Reshaping an antibody Fv against ribosomal silencing factor RsfS

The surface of bacterial ribosomal silencing factor RsfS covered by this antibody Fv comprised a largely hydrophobic loop, strands bearing both nonpolar and charged side chains, and a neighbouring helical patch. All structures and changes in binding described here were computed, and none was measured.

Target sequence: MTSLELAQKAAAILDNKKADELKVLGIRELSVLADYFVLATGTSSTHVKALADELEFQLKETGTMPDHVEGYRSNSWILLDYGHVVIHVFTAEARRFYDLDRLWQDAENIELNFLSKAE

Starting antibody: VH: EVQLVQSGAEVKKPGESLKISCKGSGYDFTDYHIGWVRQMPGKGLEWMGIIDIYDSFIRYSPSFQGQVTISADKSITTAYLQWSSLKASDTAMYYCARVPFGPSPEDPILWGQGTLVTVSS VL: DIVMTQTPLSSPVTLGQPASISCRSSQSLVYLYGTNRLSWLQQRPGQPPRLLIYEASNRASGVPDRFSGSGAGTDFTLKISRVEAEDVGVYYCMQDLAIPPTFGGGTKVEIK

Folding the sequences together gives this model.
């Protein structure tokens, strides 16, 4: 599975579980540290945890394991690092405070292919 | 053993072409980026560009865009730096470096031994 | 581009005495999980660069305890607690947070 396919799959899983403010950012032109960031907002810390847990579960079912995870102590910002793709799930407050959208504002916004109800 | 082995020193005249190599061994070559670094005589280090070996995606530093060509051959685990027409100002030491992918502390940058390129008339 | 500024440019040191090298970046080098994308390299005369410190403070394999890195954000320091003859060379800081990666101008450590 390519890094783009992983990013799109992660975004689709998050959308199916009702995440808000979904973005896939192309990081590859800006840093060697990742190809894509996937950003999502949960409605509560409980929802953030549920989104992150579902991501890990579904990706594990396909043999995809994270290299590193952070944030499960507070569930205000959970980071799932799959190497080429890094997934960020925030509460709305945490998203505004840490402001990754602004820090990476020069990144390309990748179109979410599942929004067209691809067949 | 993990290592990067570069091709030998080159002595060239202005206007000649040149392709130098960097062979990686002891690891999965496609899992990493390879970067090229120039060091002019008596000067510091400067990145020229970087290639993602997995899909050959290349990013050049602005001052080197259009000046050199970076490429790789996965089948022989080798990256290349190439000039179509050398200038005397290309006289320098050239290093390749294995650049780790992702934010992992266990996988730091690794350097080749260097290739000295001398361009004089 | 992230500009990396090293001081001093030259550090003549008596054998057995400490040396301290400063590196300042034009913007924060903090990445995910609070990691600082700052490395220190050693280049002995006639040799390729050698990694000493990664992520600001972690010694690379085989690097003696007398080398230590510290700092965060935009300000970083490499210290050599007791300079030895084999420590002569040029030291560079490097960032790999953003493309292009960039180096400091170098600090020459020499025995006086």
């Amino acid at each position: 599975m390519t890094s783009l396919e992983l990013a799109q799959k992660a975004a689709a899983i998050l959308d199916n579980k009702k995440a808000d403010e979904l973005k896939v950012l192309g990081i590859r032109e800006l840093s060697v540290l990742a190809d894509y960031f996937v950003l999502a907002t949960g409605t509560s810390s409980t929802h953030v945890k549920a989104l992150a847990d579902e991501l890990e579960f579904q990706l594990k079912e396909t043999g995809t394991m994270p290299d590193h995870v952070e944030g499960y102590r507070s569930n205000s910002w959970i980071l799932l690092d799959y190497g080429h793709v890094v997934i960020h799930v925030f509460t709305a407050e945490a998203r505004r405070f840490y402001d990754l959208d602004r820090l990476w504002q020069d990144a390309e916004n990748i179109e979410l292919n599942f929004l067209s109800k691809a067949e | 053993e993990v290592q990067l082995v570069q091709s030998g020193a080159e002595v060239k005249k202005p206007g000649e072409s040149l392709k130098i190599s960097c062979k990686g061994s002891g690891y999965d070559f496609t899992d990493y980026h390879i970067g090229w670094v120039r060091q002019m005589p008596g000067k510091g280090l400067e990145w020229m560009g970087i290639i993602d070996i997995y899909d050959s995606f290349i990013r050049y530093s602005p001052s080197f865009q259009g000046q050199v060509t970076i490429s790789a051959d996965k089948s022989i685990t080798t990256a290349y730096l190439q000039w179509s027409s050398l200038k005397a100002s290309d006289t320098a030491m050239y290093y390749c470096a294995r650049v780790p992918f992702g934010p992992s502390p266990e996988d730091p940058i690794l350097w080749g031994q260097g290739t000295l390129v001398t361009v004089s008339s | 581009d992230i500009v990396m500024t090293q001081t001093p440019l030259s550090s003549p040191v008596t054998l057995g005495q400490p040396a301290s090298i400063s590196c300042r970046s034009s913007q924060s080098l903090v990445y995910l999980y609070g990691t600082n994308r700052l490395s220190w390299l050693q280049q002995r005369p006639g040799q390729p660069p050698r990694l000493l410190i990664y992520e600001a403070s972690n010694r690379a394999s085989g690097v003696p305890d007398r080398f230590s890195g510290s700092g965060a954000g935009t300000d970083f320091t490499l210290k050599i607690s007791r300079v030895e003859a084999e420590d002569v060379g040029v030291y560079y800081c490097m960032q790999d947070l953003a493309i292009p990666p960039t180096f400091g101008g170098g600090t020459k450590v020499e025995i006086k």

Residues were numbered sequentially along each chain, not by an antibody convention. Each round altered the working design, meaning the best one found so far.

Round 1 combined heavy-chain F57Q/P100T with light-chain Y33T. Heavy-chain F57 had rested on target R28 and P100 had grazed target V32, while light-chain Y33 lay against target H68 and E70 and hydrogen-bonded to D81. With these substitutions made, binding was predicted to be far poorer, and the starting design was kept. No reliable complex emerged. Removing two aromatic contacts may have been costly, but the effects could not be separated.

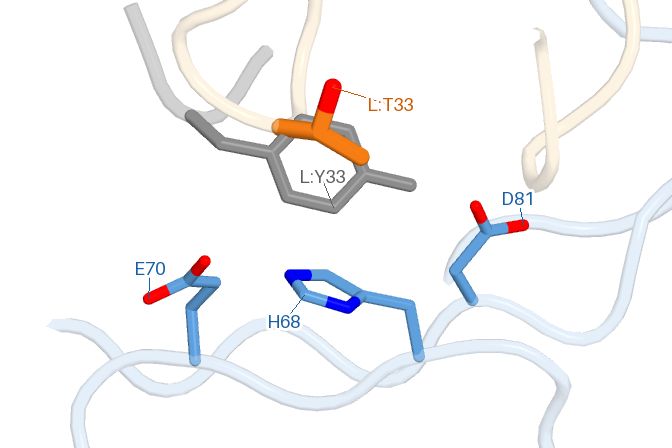
Light-chain Y33T is overlaid on the earlier pose, with the old side chain gray, the new one orange, and target H68, E70 and D81 blue. Dashes in these pictures mark polar contacts in a single prediction; the text counts only contacts that most of the models share.

Round 2 made the single substitution light-chain A98K, where alanine had only brushed target L30. Predicted affinity rose, and the variant became the working design. The lysine and its light-chain neighbour L97 both met target W104, while light-chain L32 exchanged target V86 for W77. Lysine's long hydrocarbon stem probably reached an indole surface that alanine could not.

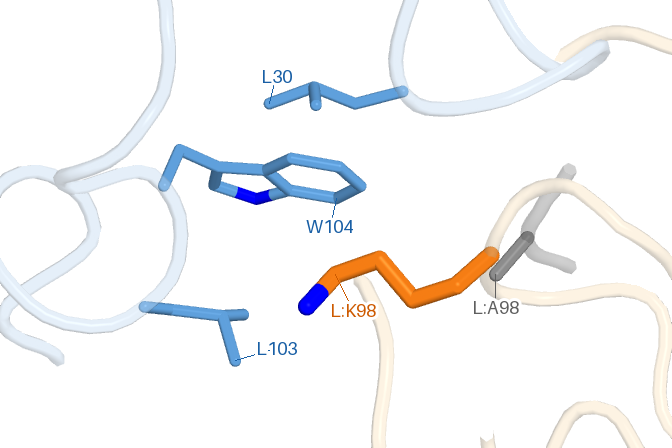
Light-chain A98K is shown with target L30, L103 and W104.

Round 3 joined heavy-chain F57L to light-chain D96A/I99V. The phenylalanine had covered target R28 and E29, and the aspartate had skimmed target S31 to L33. The isoleucine had lain along target L30 to V32, sharing a backbone hydrogen bond with L30. The expected effect was much weaker binding, and the variant was dropped. It had no dependable pose, perhaps because three side chains around one target loop had shrunk together.

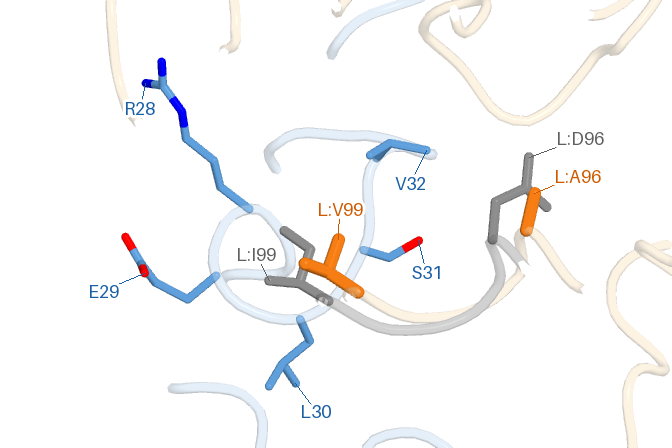
Light-chain D96A/I99V is shown with target R28 to V32.

Round 4 tested heavy-chain F101S, removing a ring that had touched target L33, G83 and H84. Introduced into the working design, it produced essentially no net change in modelled binding and was not adopted. Serine made only glancing contact with target V32 and H84, suggesting that the ring had contributed little overall.

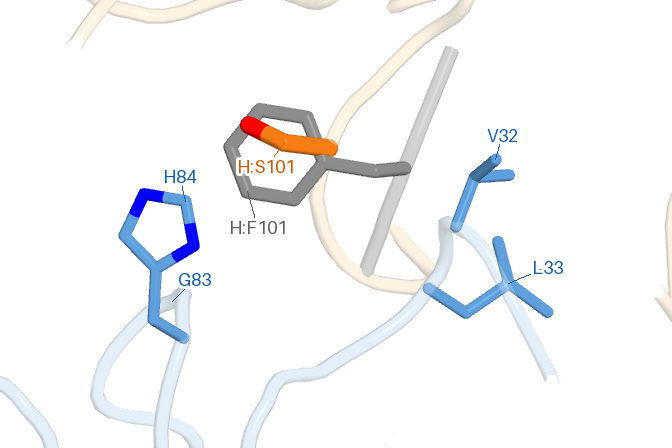
Heavy-chain F101S is shown with target V32, L33, G83 and H84.

Round 5 paired heavy-chain D55W with light-chain R37W. The aspartate had formed a salt bridge with target R28, and the arginine had leaned on target L33. Compared with the working design, the pair was predicted to reduce affinity greatly and was discarded. No trustworthy pose was found; the lost charge pair or the bulk of two tryptophans could have been responsible.

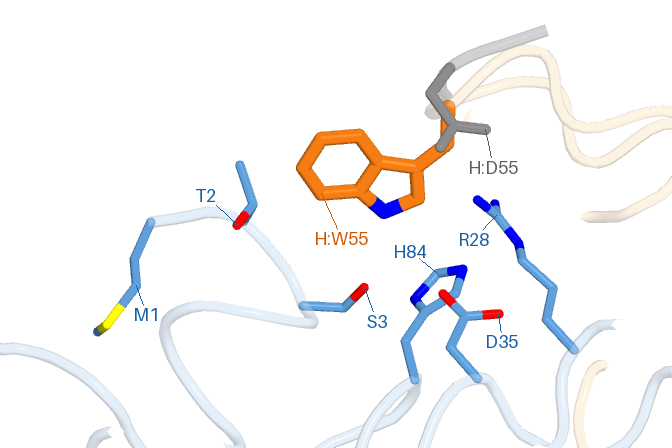
Heavy-chain D55W is overlaid on the earlier pose with target R28, D35 and H84.

Round 6 tried heavy-chain G102T with light-chain Y31L/K98I. The glycine had shared a backbone hydrogen bond with target L33, the tyrosine had contacted target L33, F37 and W104, and the lysine had also met W104. Binding dropped sharply in the model, and the working design stood. The variant could not be placed reliably, leaving the cause open, although two contacts with target W104 had been altered at once.

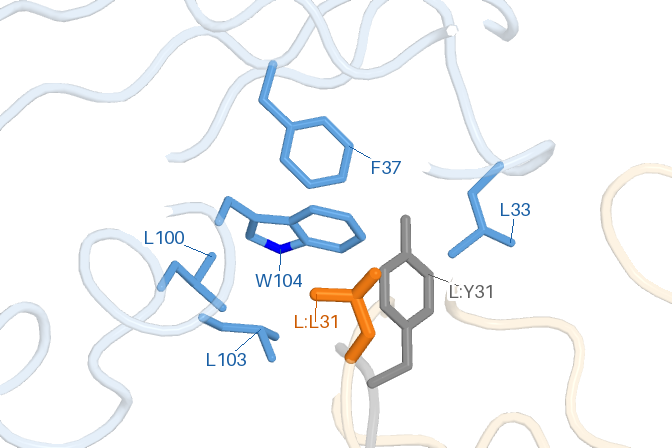
Light-chain Y31L is shown with target L33, F37 and W104.

Round 7 brought together heavy-chain F57D and light-chain R37F/I99M. The old residues had respectively contacted target R28 and E29, target L33, and target L30 to V32. Binding was expected to be far poorer with these substitutions, so none was retained. No convincing pose resulted. An aspartate near target E29 might have been repelled, but all three changes bore on the same loop.

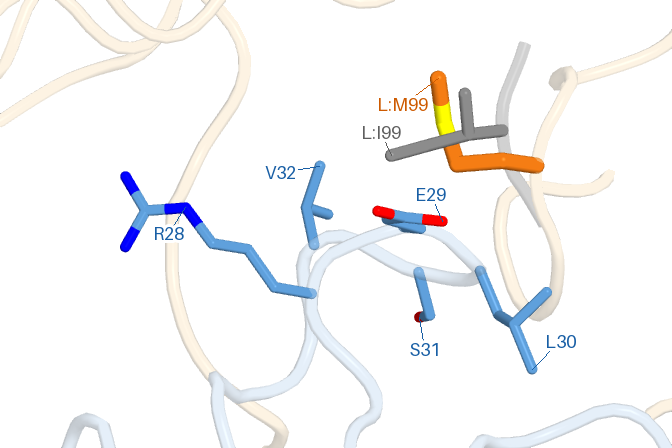
Light-chain I99M is shown with target R28 to V32.

Round 8 combined heavy-chain G102T with light-chain L32S/Y33E/I99L. The glycine had bonded to the backbone of target L33. Light-chain L32 had touched target W77, L79 and H88, the tyrosine target E70 and L79, and the isoleucine target L30 to V32. Computed affinity rose, and all four substitutions were carried forward.

The pose shifted. Light-chain S32 hydrogen-bonded to target E70, while light-chain E33 bonded to target S74 and lay against W77. Light-chain L99 preserved the loop contacts, but heavy-chain T102 lost the backbone bond. New polar partnerships may have outweighed that loss, though no single substitution could be credited.

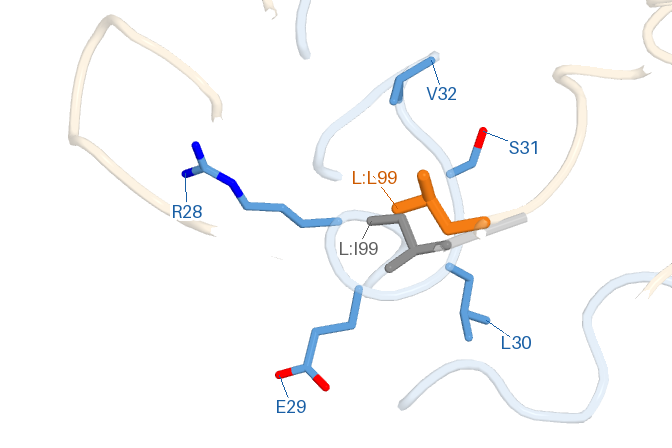
Light-chain I99L is shown with target R28 to V32.

Round 9 made light-chain Y31V/L97D. The tyrosine had rested on target L33 and L79; the leucine had contacted target W104 and bonded through its backbone to target S31. The predicted effect was much weaker binding, and the pair was rejected. No pose was secure. Plausibly, valine offered too little reach, or aspartate brought a poorly solvated charge against the tryptophan.

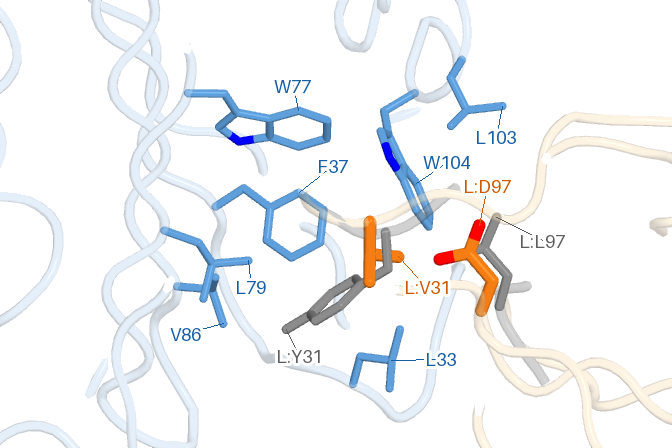
Light-chain Y31V/L97D is overlaid on the earlier pose with target L33, L79 and W104.

Round 10 tested heavy-chain F101S/S104R. The phenylalanine had touched target V32 and H84, whereas the serine had no persistent partner. In the working design, the pair produced a gain in predicted binding and was kept. Heavy-chain S101 merely grazed target V32 and L33, the new arginine made no lasting contact, and heavy-chain R59 lost a hydrogen bond to the backbone of target E29. These contacts did not explain the gain.

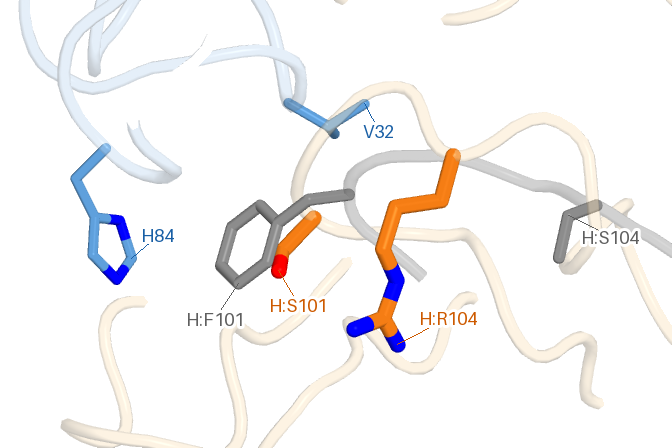
Heavy-chain F101S/S104R is shown with target V32 and H84.

Round 11 joined heavy-chain T102V to light-chain T35N/L99Y. Heavy-chain T102 had touched the target only lightly, light-chain T35 had hydrogen-bonded to target E70, and the leucine had lined target L30 to V32. Relative to the working design, the set was predicted to reduce affinity and was left behind. Tyrosine kept the loop contacts and reached target E29, but asparagine scarcely met target E70, and heavy-chain R59 moved its hydrogen bond from the backbone of target R28 to that of E29. Losing the bond to target E70 was one plausible cause.

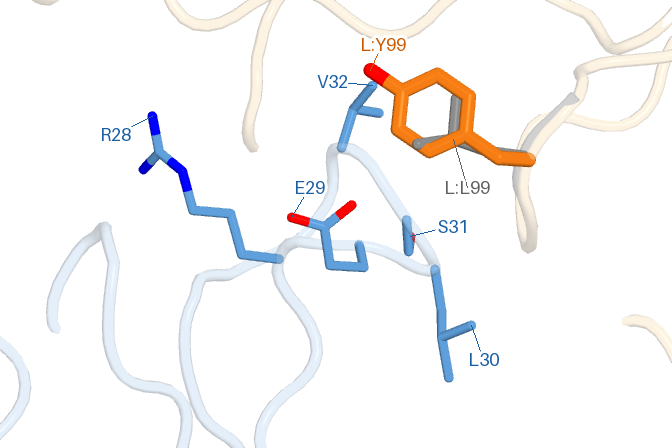
Light-chain L99Y is shown with target R28 to V32.

Round 12 tried heavy-chain F57S/P105Q with light-chain Y31L. The phenylalanine had covered target R28 and E29, the proline had no stable contact, and the tyrosine had met target L33, F37 and L79. Modelled binding dropped steeply, leaving the working design unchanged. Without a reliable complex, the removal of two aromatic surfaces remained only a possible explanation.

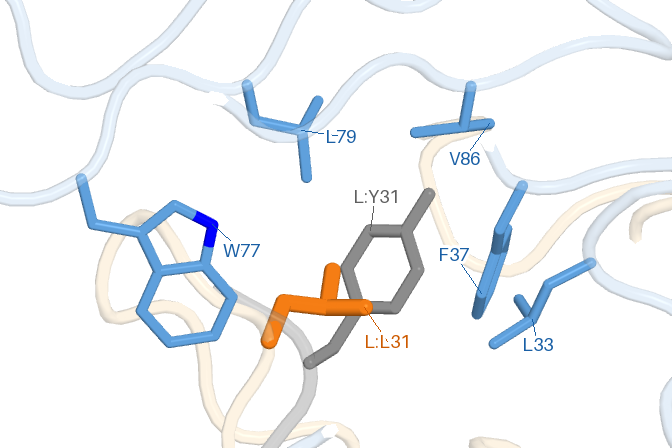
Light-chain Y31L is overlaid on the earlier pose with target L33, F37 and L79.

Round 13 combined heavy-chain P103I with light-chain V30F/Y31L. The proline had contacted target D81, the valine target W77 and Y98, and the tyrosine target L33, F37 and L79. With these substitutions, binding was expected to be better, and they entered the working design.

Isoleucine spanned target L79, D81 and V86, phenylalanine kept the valine's partners, and leucine retained only target L33. Heavy-chain I50 and S101 settled against target V32, and heavy-chain R104 against target H68, although heavy-chain D52 lost its salt bridge to target R28. Added hydrophobic surface may have compensated for the smaller leucine, which had previously appeared only in unfavourable combinations.

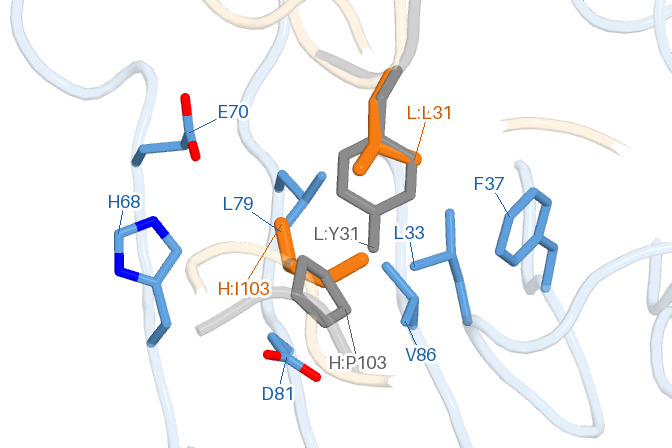
Light-chain Y31L and heavy-chain P103I are shown with target L33, F37, L79, D81 and V86.

Round 14 paired heavy-chain R104E with light-chain E33G. The arginine had lain against target H68, and the glutamate had bonded to target S74 and touched W77. Predicted affinity fell, and neither substitution was kept. Heavy-chain E104 hydrogen-bonded to target H68 but sat near the like charge of target E70. Glycine gave up the glutamate's contacts, and light-chain L31 and S32 disengaged from target L33 and E70, respectively. Repulsion and a loosened light-chain loop could both have contributed.

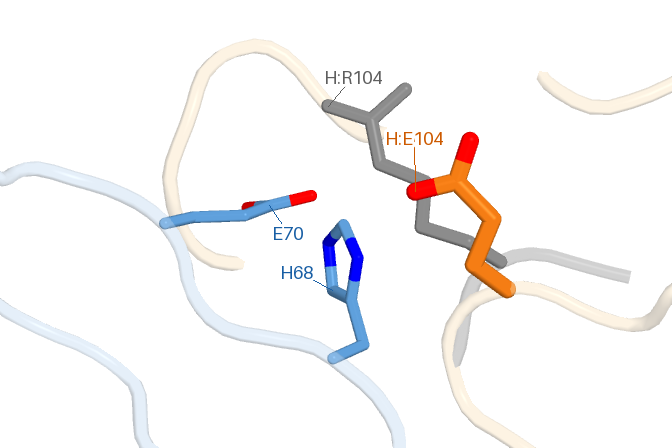
Heavy-chain R104E is shown with target H68 and E70.

Round 15 joined heavy-chain F57Y/S101K to light-chain L99I. The old residues had respectively touched target R28, V32, and L30 to V32. The computed effect was weaker binding, and the variant was set aside. Tyrosine moved to target E29 and hydrogen-bonded there, lysine only skimmed target V32, L33 and H84, and isoleucine kept the leucine's contacts. Heavy-chain D52 regained its salt bridge, but heavy-chain R59 approached the like charge of target R28. A poorer fit around target R28 and V32 may have accounted for the loss.

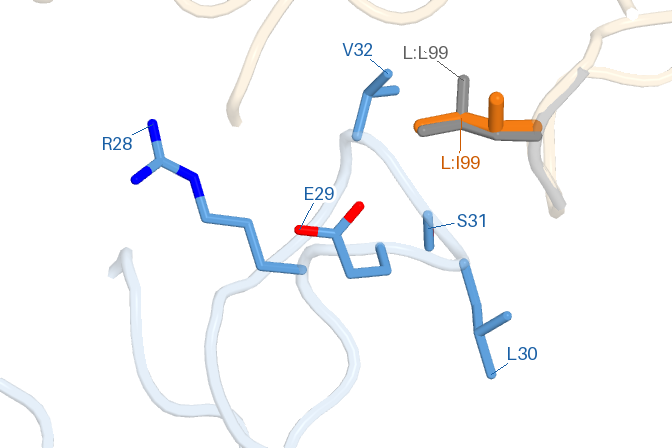
Light-chain L99I is shown with target R28 to V32.

The best design was therefore that of round 13, predicted to bind far better than the start, with a confidently modelled interface. It carried heavy-chain F101S/G102T/P103I/S104R and light-chain V30F/Y31L/L32S/Y33E/A98K/I99L.

Final antibody: VH: EVQLVQSGAEVKKPGESLKISCKGSGYDFTDYHIGWVRQMPGKGLEWMGIIDIYDSFIRYSPSFQGQVTISADKSITTAYLQWSSLKASDTAMYYCARVPSTIRPEDPILWGQGTLVTVSS VL: DIVMTQTPLSSPVTLGQPASISCRSSQSLFLSEGTNRLSWLQQRPGQPPRLLIYEASNRASGVPDRFSGSGAGTDFTLKISRVEAEDVGVYYCMQDLKLPPTFGGGTKVEIK

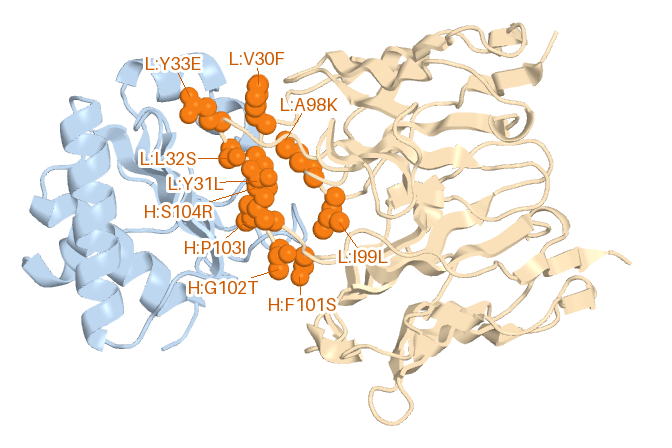
The whole final complex is shown with the target pale blue, the antibody pale orange, and side chains that differ from the start as orange spheres.

Taken together, the predictions favoured broad nonpolar coverage with a few well-placed hydrogen bonds. At the target loop, this meant an aliphatic residue at light-chain 99, backbone-bonded to target L30, with heavy-chain D55 and F57 offering an acid and a ring to target R28. The strands suited a branched hydrophobe at heavy-chain 103 against target L79 and V86, and an aromatic at light-chain 30 beside target W77. Small hydroxyl side chains at light-chain 32 and 35 served target E70, and glutamate at light-chain 33 served target S74. On the helical patch, target W104 suited light-chain L97 and the long side chain of light-chain K98, the only gain traced to a single substitution.

The predictions disfavoured combinations that replaced heavy-chain F57 or D55, put an aromatic at light-chain 37, removed the hydrogen bonds to target E70, or placed an acid beside target E70 or W104. Because these changes were never tested alone, they were grounds for caution rather than fixed rules: light-chain Y31L and heavy-chain G102T each appeared in both a large predicted loss and a predicted gain.